# Side chains at the interface of a minibinder and a winged helix protein

The target is a winged helix DNA-binding domain-containing protein from Streptosporangiaceae.

Target sequence: MSGSVAHPRMGIDAVIHPPIRFSVIAILSRHRNFEFGKMCDAVGISAAVLSKHMTSLEAAGYIQVQKGYVGRRPRTWLSITAPGADAFERHTAALLAISRGPS

Starting minibinder sequence: MTVEELLEEGASFETEEEAYKELKELDENADEIVSGWNKKDLEILLKIVEKTKDDKVFLFAAYFAAKLAQRIIKNQ

Co-folded model of the target and the binder:
Amino acid sequence: MSGSVAHPRMGIDAVIHPPIRFSVIAILSRHRNFEFGKMCDAVGISAAVLSKHMTSLEAAGYIQVQKGYVGRRPRTWLSITAPGADAFERHTAALLAISRGPS
Amino acid sequence: MTVEELLEEGASFETEEEAYKELKELDENADEIVSGWNKKDLEILLKIVEKTKDDKVFLFAAYFAAKLAQRIIKNQ
Repeated sequence: MSGSVAHPRMGIDAVIHPPIRFSVIAILSRHRNFEFGKMCDAVGISAAVLSKHMTSLEAAGYIQVQKGYVGRRPRTWLSITAPGADAFERHTAALLAISRGPS
Repeated sequence: MTVEELLEEGASFETEEEAYKELKELDENADEIVSGWNKKDLEILLKIVEKTKDDKVFLFAAYFAAKLAQRIIKNQ
């Protein structure tokens, strides 16, 4: 469409729109292999709460969850997928259109 | 509080842990904080999310951009 988005909320992604999930995917767009515990610290939420948000992002195909070890300690890492990066970019563009729109 | 004041506060912390503690305290009043902000402030926050190299500023900008966007969209 040339020029303007007549319905900017049509570009809003319901999976990414909640503030916690936006923060998570924004961080992952910048840091492609982010440890689960550090993410809890970064967005200021408990592991239980983050796990529920991760489930939503993973079900949408936006992130991958990888498990491994550092020494003998189990560790979980999060990374953004190509669909997730595309969705974040589209969602951010929709937010920019709203910020610059006539109303 | 202004967007500039918020971002300066984020930049002032030595560690990410201290920054996220402050973000959690700001979250308790987040709706009031963003209620005085407008679409121009959203644009500023989103540009900072795109361009900043300070991880603490990034954290604050991303969170409050999402809060402000949620409010703006709710009011449309």

Every structure and binding outcome here comes from computational prediction rather than measurement.

## The binder's third and fourth helices

Is Phe58Trp, in the binder's fourth helix, positive, negative or null for affinity? Negative, the prediction says. Phe58 rests against the target's Ala26, Ile27 and Arg30, whereas the tryptophan variant cannot be placed reliably on the target. The larger ring may be too bulky here, and the starting design remains the running best.

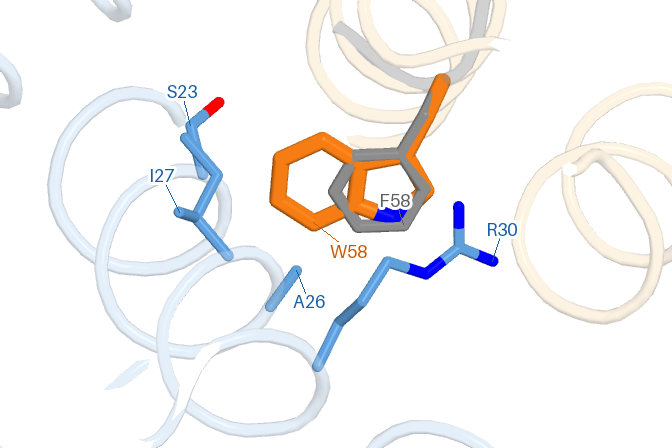
Phe58Trp overlaid on the earlier design's position, with the old side chain gray, the new one orange, and target residues Ser23, Ala26, Ile27 and Arg30 blue. Each close-up shows one of several predicted models, with close polar atoms joined by dashes; only those that persist from model to model count as bonds in the text.

What is the verdict on Lys39Ala, in the third helix? Detrimental to predicted binding. The lysine lies along the target's Ser99 and Ser103, and with alanine no dependable bound arrangement emerges. A methyl group probably lacks the reach this position needs, so Lys39 stays.

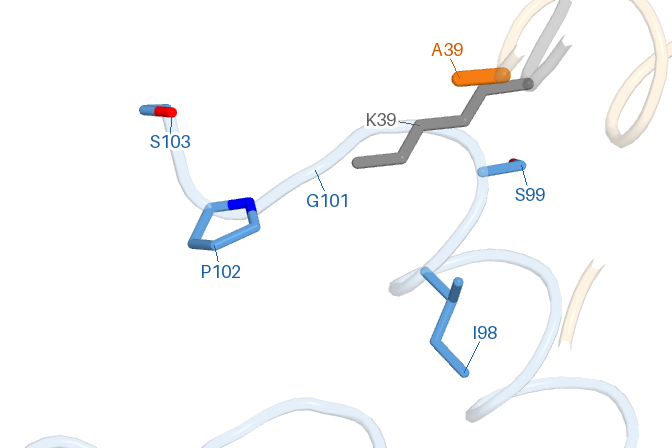
Lys39Ala beside the target's Ile98, Ser99, Pro102 and Ser103.

Is the design a worse binder than the running best after Gln70Leu? Yes, it is expected to bind worse. Gln70, in the fourth helix, sits against the target's Pro19. Leucine might seem a natural partner for a proline ring, but the variant's placement is too uncertain for contacts to explain the loss.

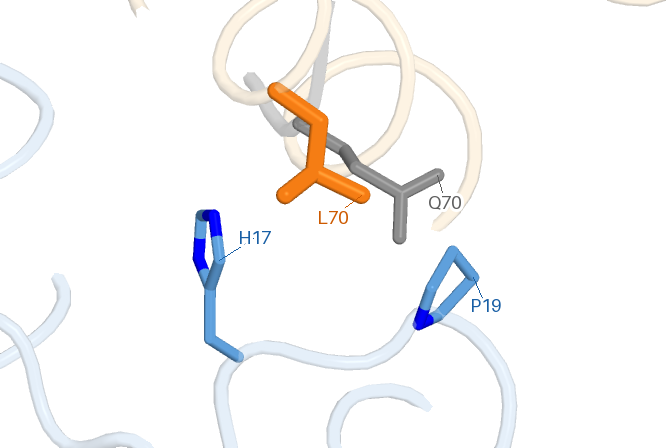
Gln70Leu near the target's His17 and Pro19.

If the binder carried Glu50Leu, would its binding get stronger? Yes, it is predicted to strengthen. This third-helix glutamate has no lasting contact with the target, while leucine meets the target's Thr92, plausibly covering its methyl group. Elsewhere, the binder's Asp55 gains a salt bridge to the target's Arg30. This variant becomes the running best.

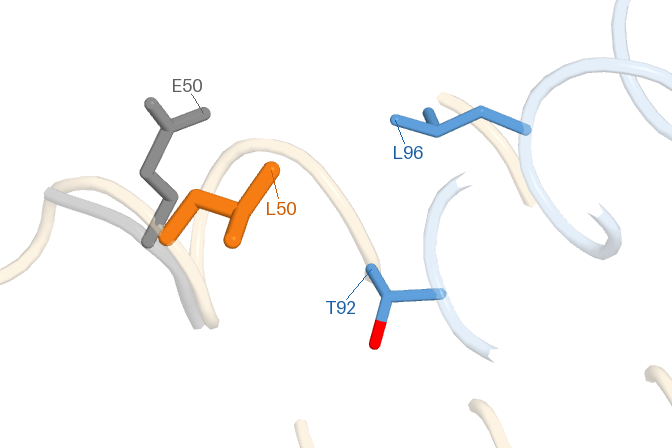
Glu50Leu with the target's Thr92 and Leu96.

Is the Lys67Ala variant an upgrade or a downgrade for binding? A predicted downgrade. Lys67, in the fourth helix, leans on the target's Pro19, which alanine only grazes. The lysine's hydrocarbon stem probably supplies useful nonpolar contact, and it is kept.

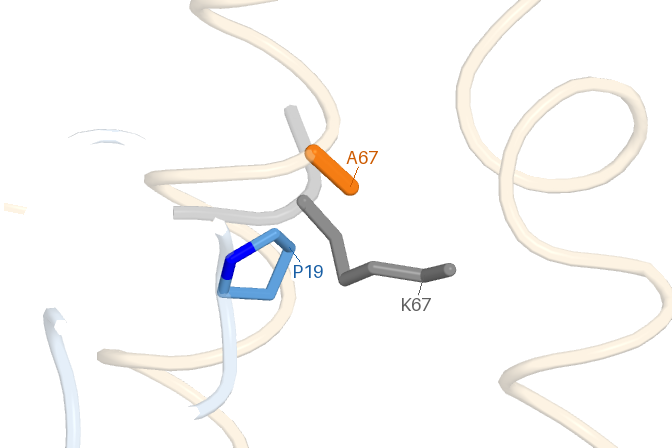
Lys67Ala next to the target's Pro19.

How do Ile48Ala and Ala66Gly together rate for affinity? Positive, as modelled, and both are carried forward. Position 48, in the third helix, has no persistent target contact either way. In the fourth helix, Ala66 presses against the target's Pro19 and Phe22, which glycine only brushes, and the binder's Ile73 gains contact with the target's His17. Removing the methyl may let the helix settle, though neither change can be credited alone.

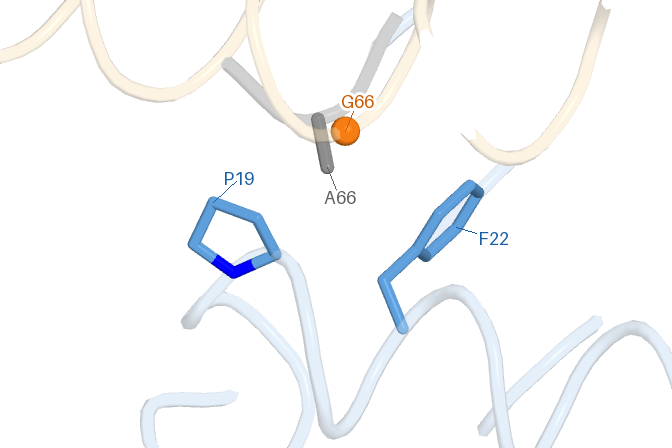
Ala66Gly facing the target's Pro19 and Phe22.

What is the verdict on Leu42Tyr with Gly66Val? Strongly detrimental in the prediction, so neither is kept. Leu42, in the third helix, touches the target's Ser99, and Gly66 skims the target's Pro19 and Phe22. With both enlarged, no convincing complex forms. Branched valine could crowd a close approach, but the tyrosine may also be responsible.

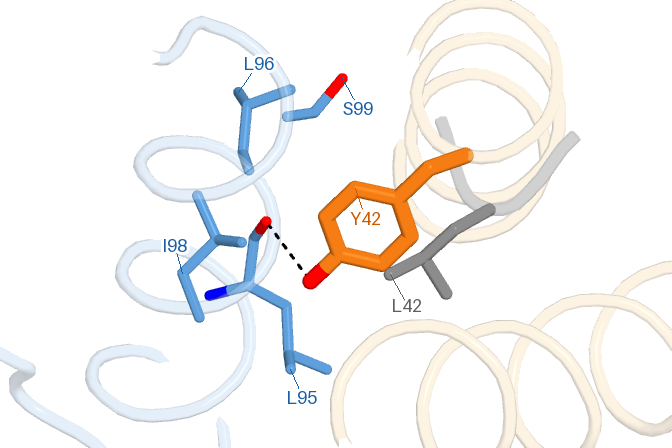
Leu42Tyr among the target's Leu95, Leu96, Ile98 and Ser99.

Do Glu43Phe and Asp55Phe make a worse binder than the running best? No, predicted binding improves, and both are adopted. Glu43 and Asp55 give up salt bridges to the target's Arg100 and Arg30, respectively. In exchange, Phe43 lies against the target's Leu96 and Arg100, and Phe55 nestles against its Ile27, His31 and Phe34. A like-charge encounter between the binder's Lys47 and the target's Arg100 also disappears. Burying nonpolar surface seems to outweigh the lost charge pairs.

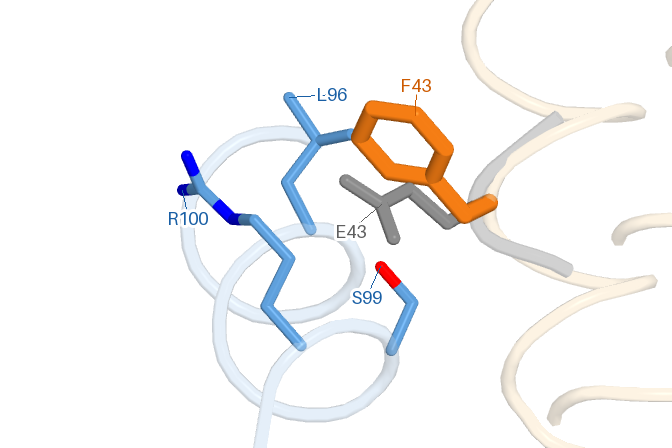
Glu43Phe alongside the target's Leu96, Ser99 and Arg100.

## Around the binder's second helix

Would binding get stronger with Lys24Leu and Lys51Asp? No, it is expected to weaken, and both lysines stay. In the second helix, leucine firms up a faint contact with the target's Gly44. In the third, position 51 hardly reaches the target's Arg30 before or after, so the charge reversal yields no salt bridge. These contacts leave the decline unexplained.

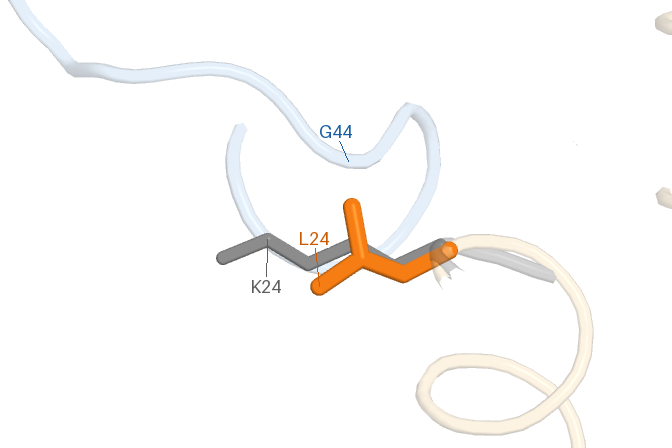
Lys24Leu near the target's Gly44.

Is Tyr20Trp an upgrade or a downgrade? A downgrade in computed binding. Tyrosine and tryptophan both rest on the target's Asp41 and Ala42 from the second helix. The bigger ring finds no new partner, though that alone does not say why it fares worse.

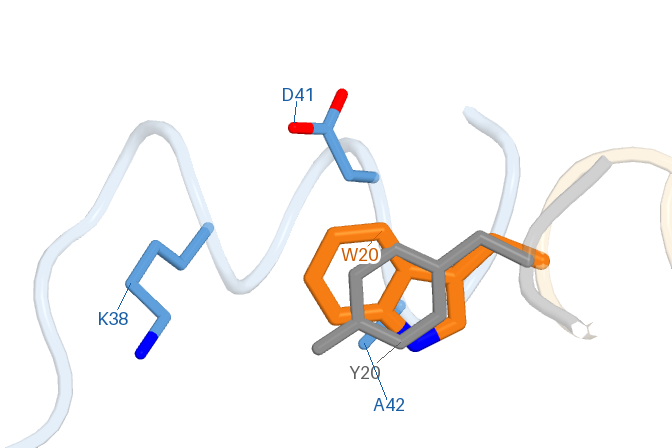
Tyr20Trp with the target's Lys38, Asp41 and Ala42.

## Both ends of the binder's fourth helix

Are Phe58Tyr and Ile73Phe together positive, negative or null for affinity? Strongly negative, by prediction. Tyr58 hydrogen-bonds to the target's Ser29 and Ala26 backbone but loses its Ile27. Phe73 keeps the target's Ile98 while trading Ile12 and His17 for Leu95. Other contacts shift too, with the binder's Phe55 leaving the target's Phe34. The new hydrogen bonds apparently cannot repay the disturbed packing, and both changes are dropped.

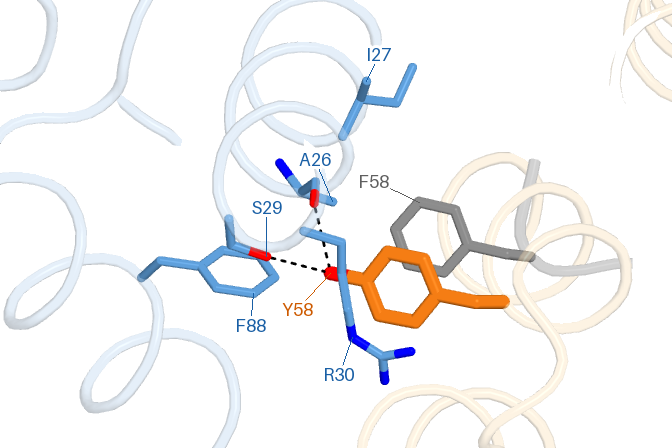
Phe58Tyr amid the target's Ala26, Ile27, Ser29, Arg30 and Phe88.

And the verdict on Ile73Trp alone? Highly detrimental to modelled binding. Tryptophan meets the target's Ile12, His17 and Ile98, just as isoleucine does, so the contacts offer no clear cause. One reading is that this site suits a compact aliphatic side chain better than a broad ring.

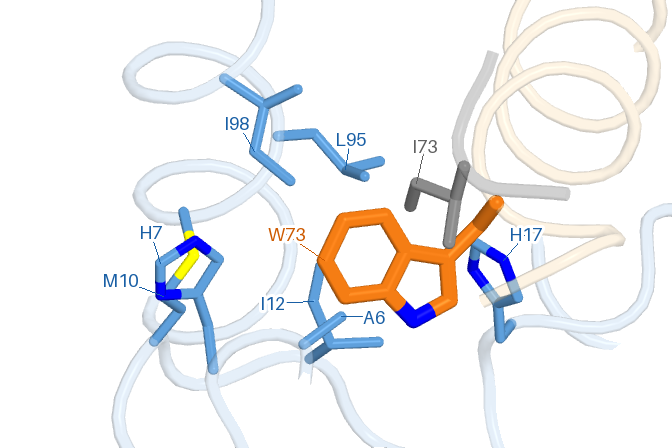
Ile73Trp with target residues including Ile12, His17, Leu95 and Ile98.

Does Phe55Ala leave the design binding worse than the running best? Yes, according to the prediction. Alanine gives up the ring's contacts with the target's Ile27, His31 and Phe34, and the binder's Leu59 also loses touch with that isoleucine. Because it comes alone, this change supports a contribution from Phe55 itself.

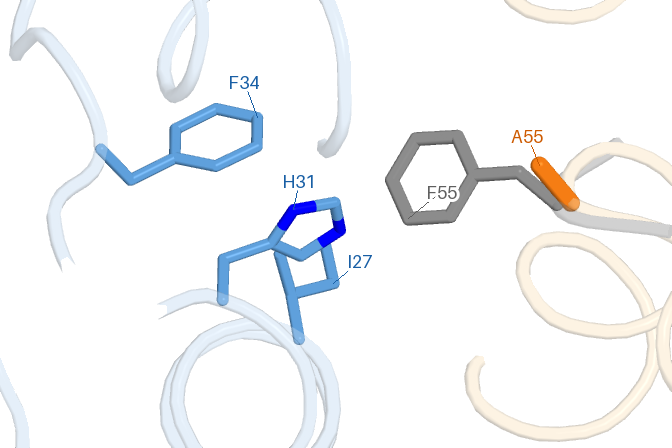
Phe55Ala opposite the target's Ile27, His31 and Phe34.

If the binder carried Leu59Trp, would it hold the target more tightly? No, predicted binding weakens sharply. Both side chains contact the target's Ile27 and Ala42, so no lost partner accounts for the drop. Tryptophan may be hard to accommodate one helical turn from the binder's Phe55, and leucine stays.

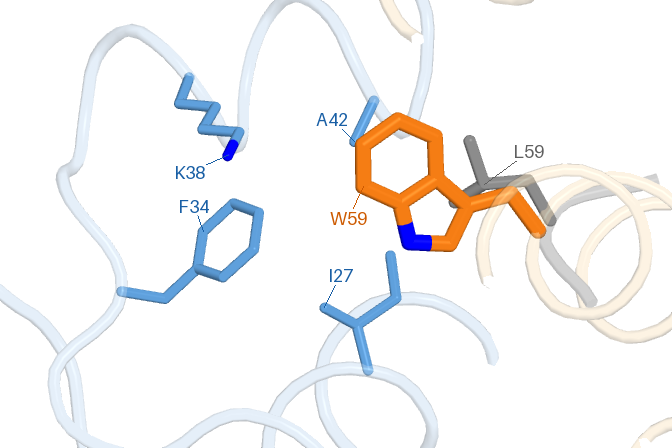
Leu59Trp beside the target's Ile27, Phe34, Lys38 and Ala42.

## The rim and center of the interface

Is the variant with Lys39Arg and Ile72Val an upgrade or a downgrade? A downgrade, as computed. In the running best, Lys39 runs along the target's Ile98, Ser99 and Pro102 and hydrogen-bonds to that proline's backbone. Arginine retains only Ser99. Either residue at binder position 72 just grazes the target's Ile98. The lost lysine contacts are a plausible cause, although the pairing leaves this open.

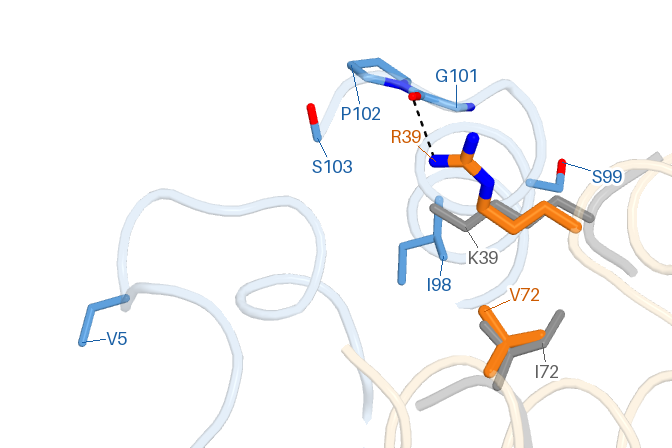
Lys39Arg and Ile72Val with target residues including Ile98, Ser99 and Pro102.

How does Phe58Met rate for affinity? Most likely null, since predicted binding is about the same. Methionine preserves the contacts with the target's Ala26, Ile27 and Arg30, while the binder's Leu50 shifts from the target's Thr92 to its Phe88. A flexible nonpolar chain can apparently stand in for the ring, but the running best keeps Phe58.

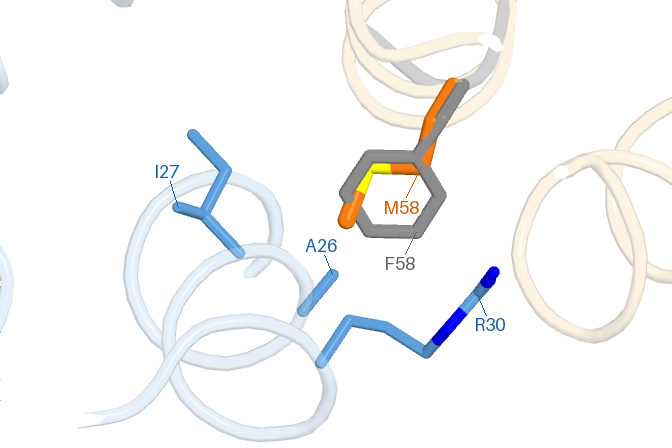
Phe58Met against the target's Ala26, Ile27 and Arg30.

What is the verdict on Tyr20Pro with Gln70His? Detrimental, the prediction suggests, and neither is kept. Pro20 still meets the target's Asp41 and Ala42, and His70 adds the target's His17 to the existing Pro19 contact. However, the binder's Phe55 loses the target's Ile27. Proline lacks a backbone amide hydrogen and may distort the second helix, though its effect cannot be separated from the histidine's.

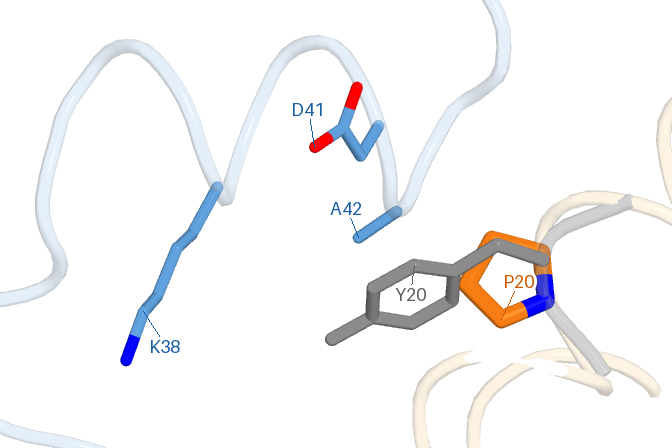
Tyr20Pro near the target's Lys38, Asp41 and Ala42.

Is the design a worse binder after Asp27Met? No, it is predicted to bind better and becomes the running best. The second-helix aspartate makes no consistent target contact, while methionine lightly touches the target's Ile20, Val43 and Gly44. The binder's Tyr63 also gains contact with the target's Pro19 and Ile20, plus a backbone hydrogen bond with its Ser23. Removing a charge beside this nonpolar patch may help the surfaces close up.

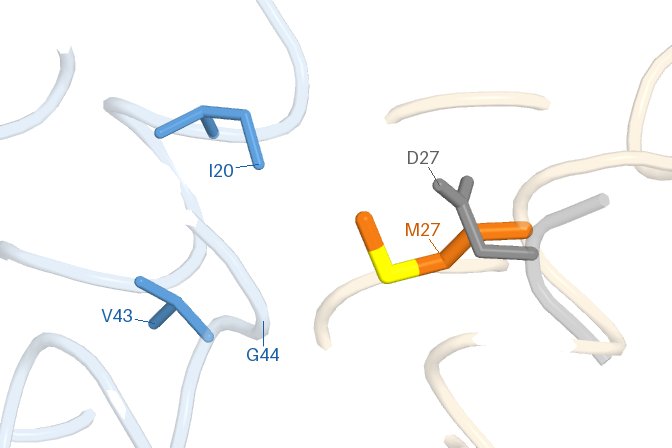
Asp27Met by the target's Ile20, Val43 and Gly44.

Would Leu50Asn and Phe55Arg strengthen binding? No, it is expected to become much weaker. Asn50 exchanges contact with the target's Thr92 for a backbone hydrogen bond with its Arg30. Arg55 keeps the target's His31 but loses Ile27 and Phe34. Polar groups seem poor replacements for this nonpolar packing, although each change's share of the loss is unknown.

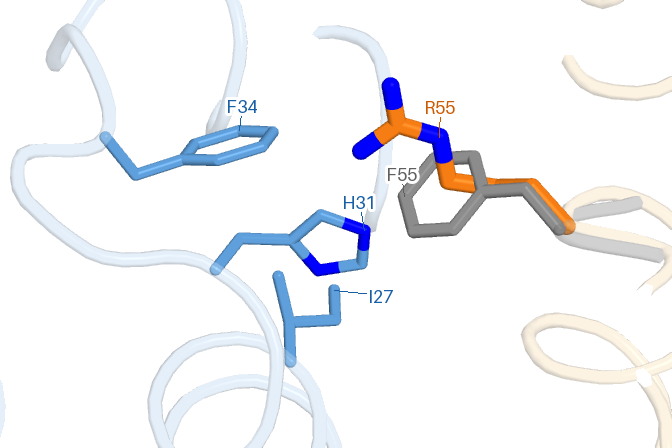
Phe55Arg with the target's Ile27, His31 and Phe34.

## The interface as a whole

The best design overall carries Asp27Met, Glu43Phe, Ile48Ala, Glu50Leu, Asp55Phe and Ala66Gly. It is predicted to bind far better than the start, and its interface is modelled with confidence.

Final minibinder sequence: MTVEELLEEGASFETEEEAYKELKELMENADEIVSGWNKKDLFILLKAVLKTKDFKVFLFAAYFAGKLAQRIIKNQ

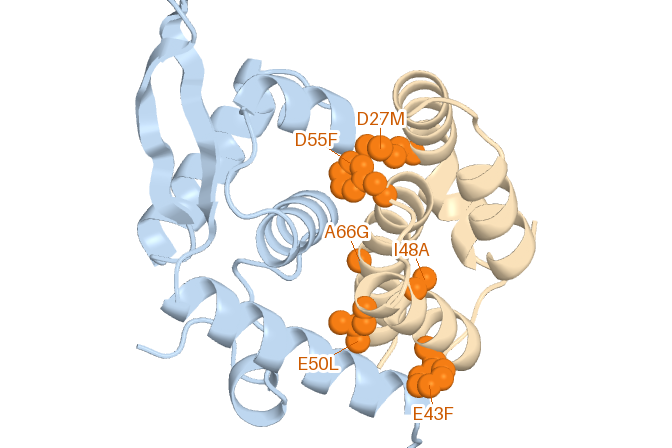
The whole final complex, with the target pale blue, the binder pale orange and side chains that differ from the start as orange spheres.

The predictions favor a binder that covers this target's nonpolar patches with side chains of fitting size. On the fourth helix, that means Phe55, phenylalanine or methionine at 58, and Leu59 around the target's Ile27, with Ile73 against the target's Ile12, His17 and Ile98. On the third, they favor Leu50 by the target's Thr92, along with Phe43 by its Leu96 and Arg100, though Phe43 is never tested alone. On the second, they favor Tyr20 and Met27.

They also favor keeping Lys39 near the target's C-terminal end, and Lys67 and Gln70 beside the target's Pro19. Binder position 66 appears best kept tiny, on the evidence of paired changes. The things to avoid are tryptophan at 20, 58, 59 or 73, alanine at 39, 55 or 67, and trading nonpolar packing for extra hydrogen bonds.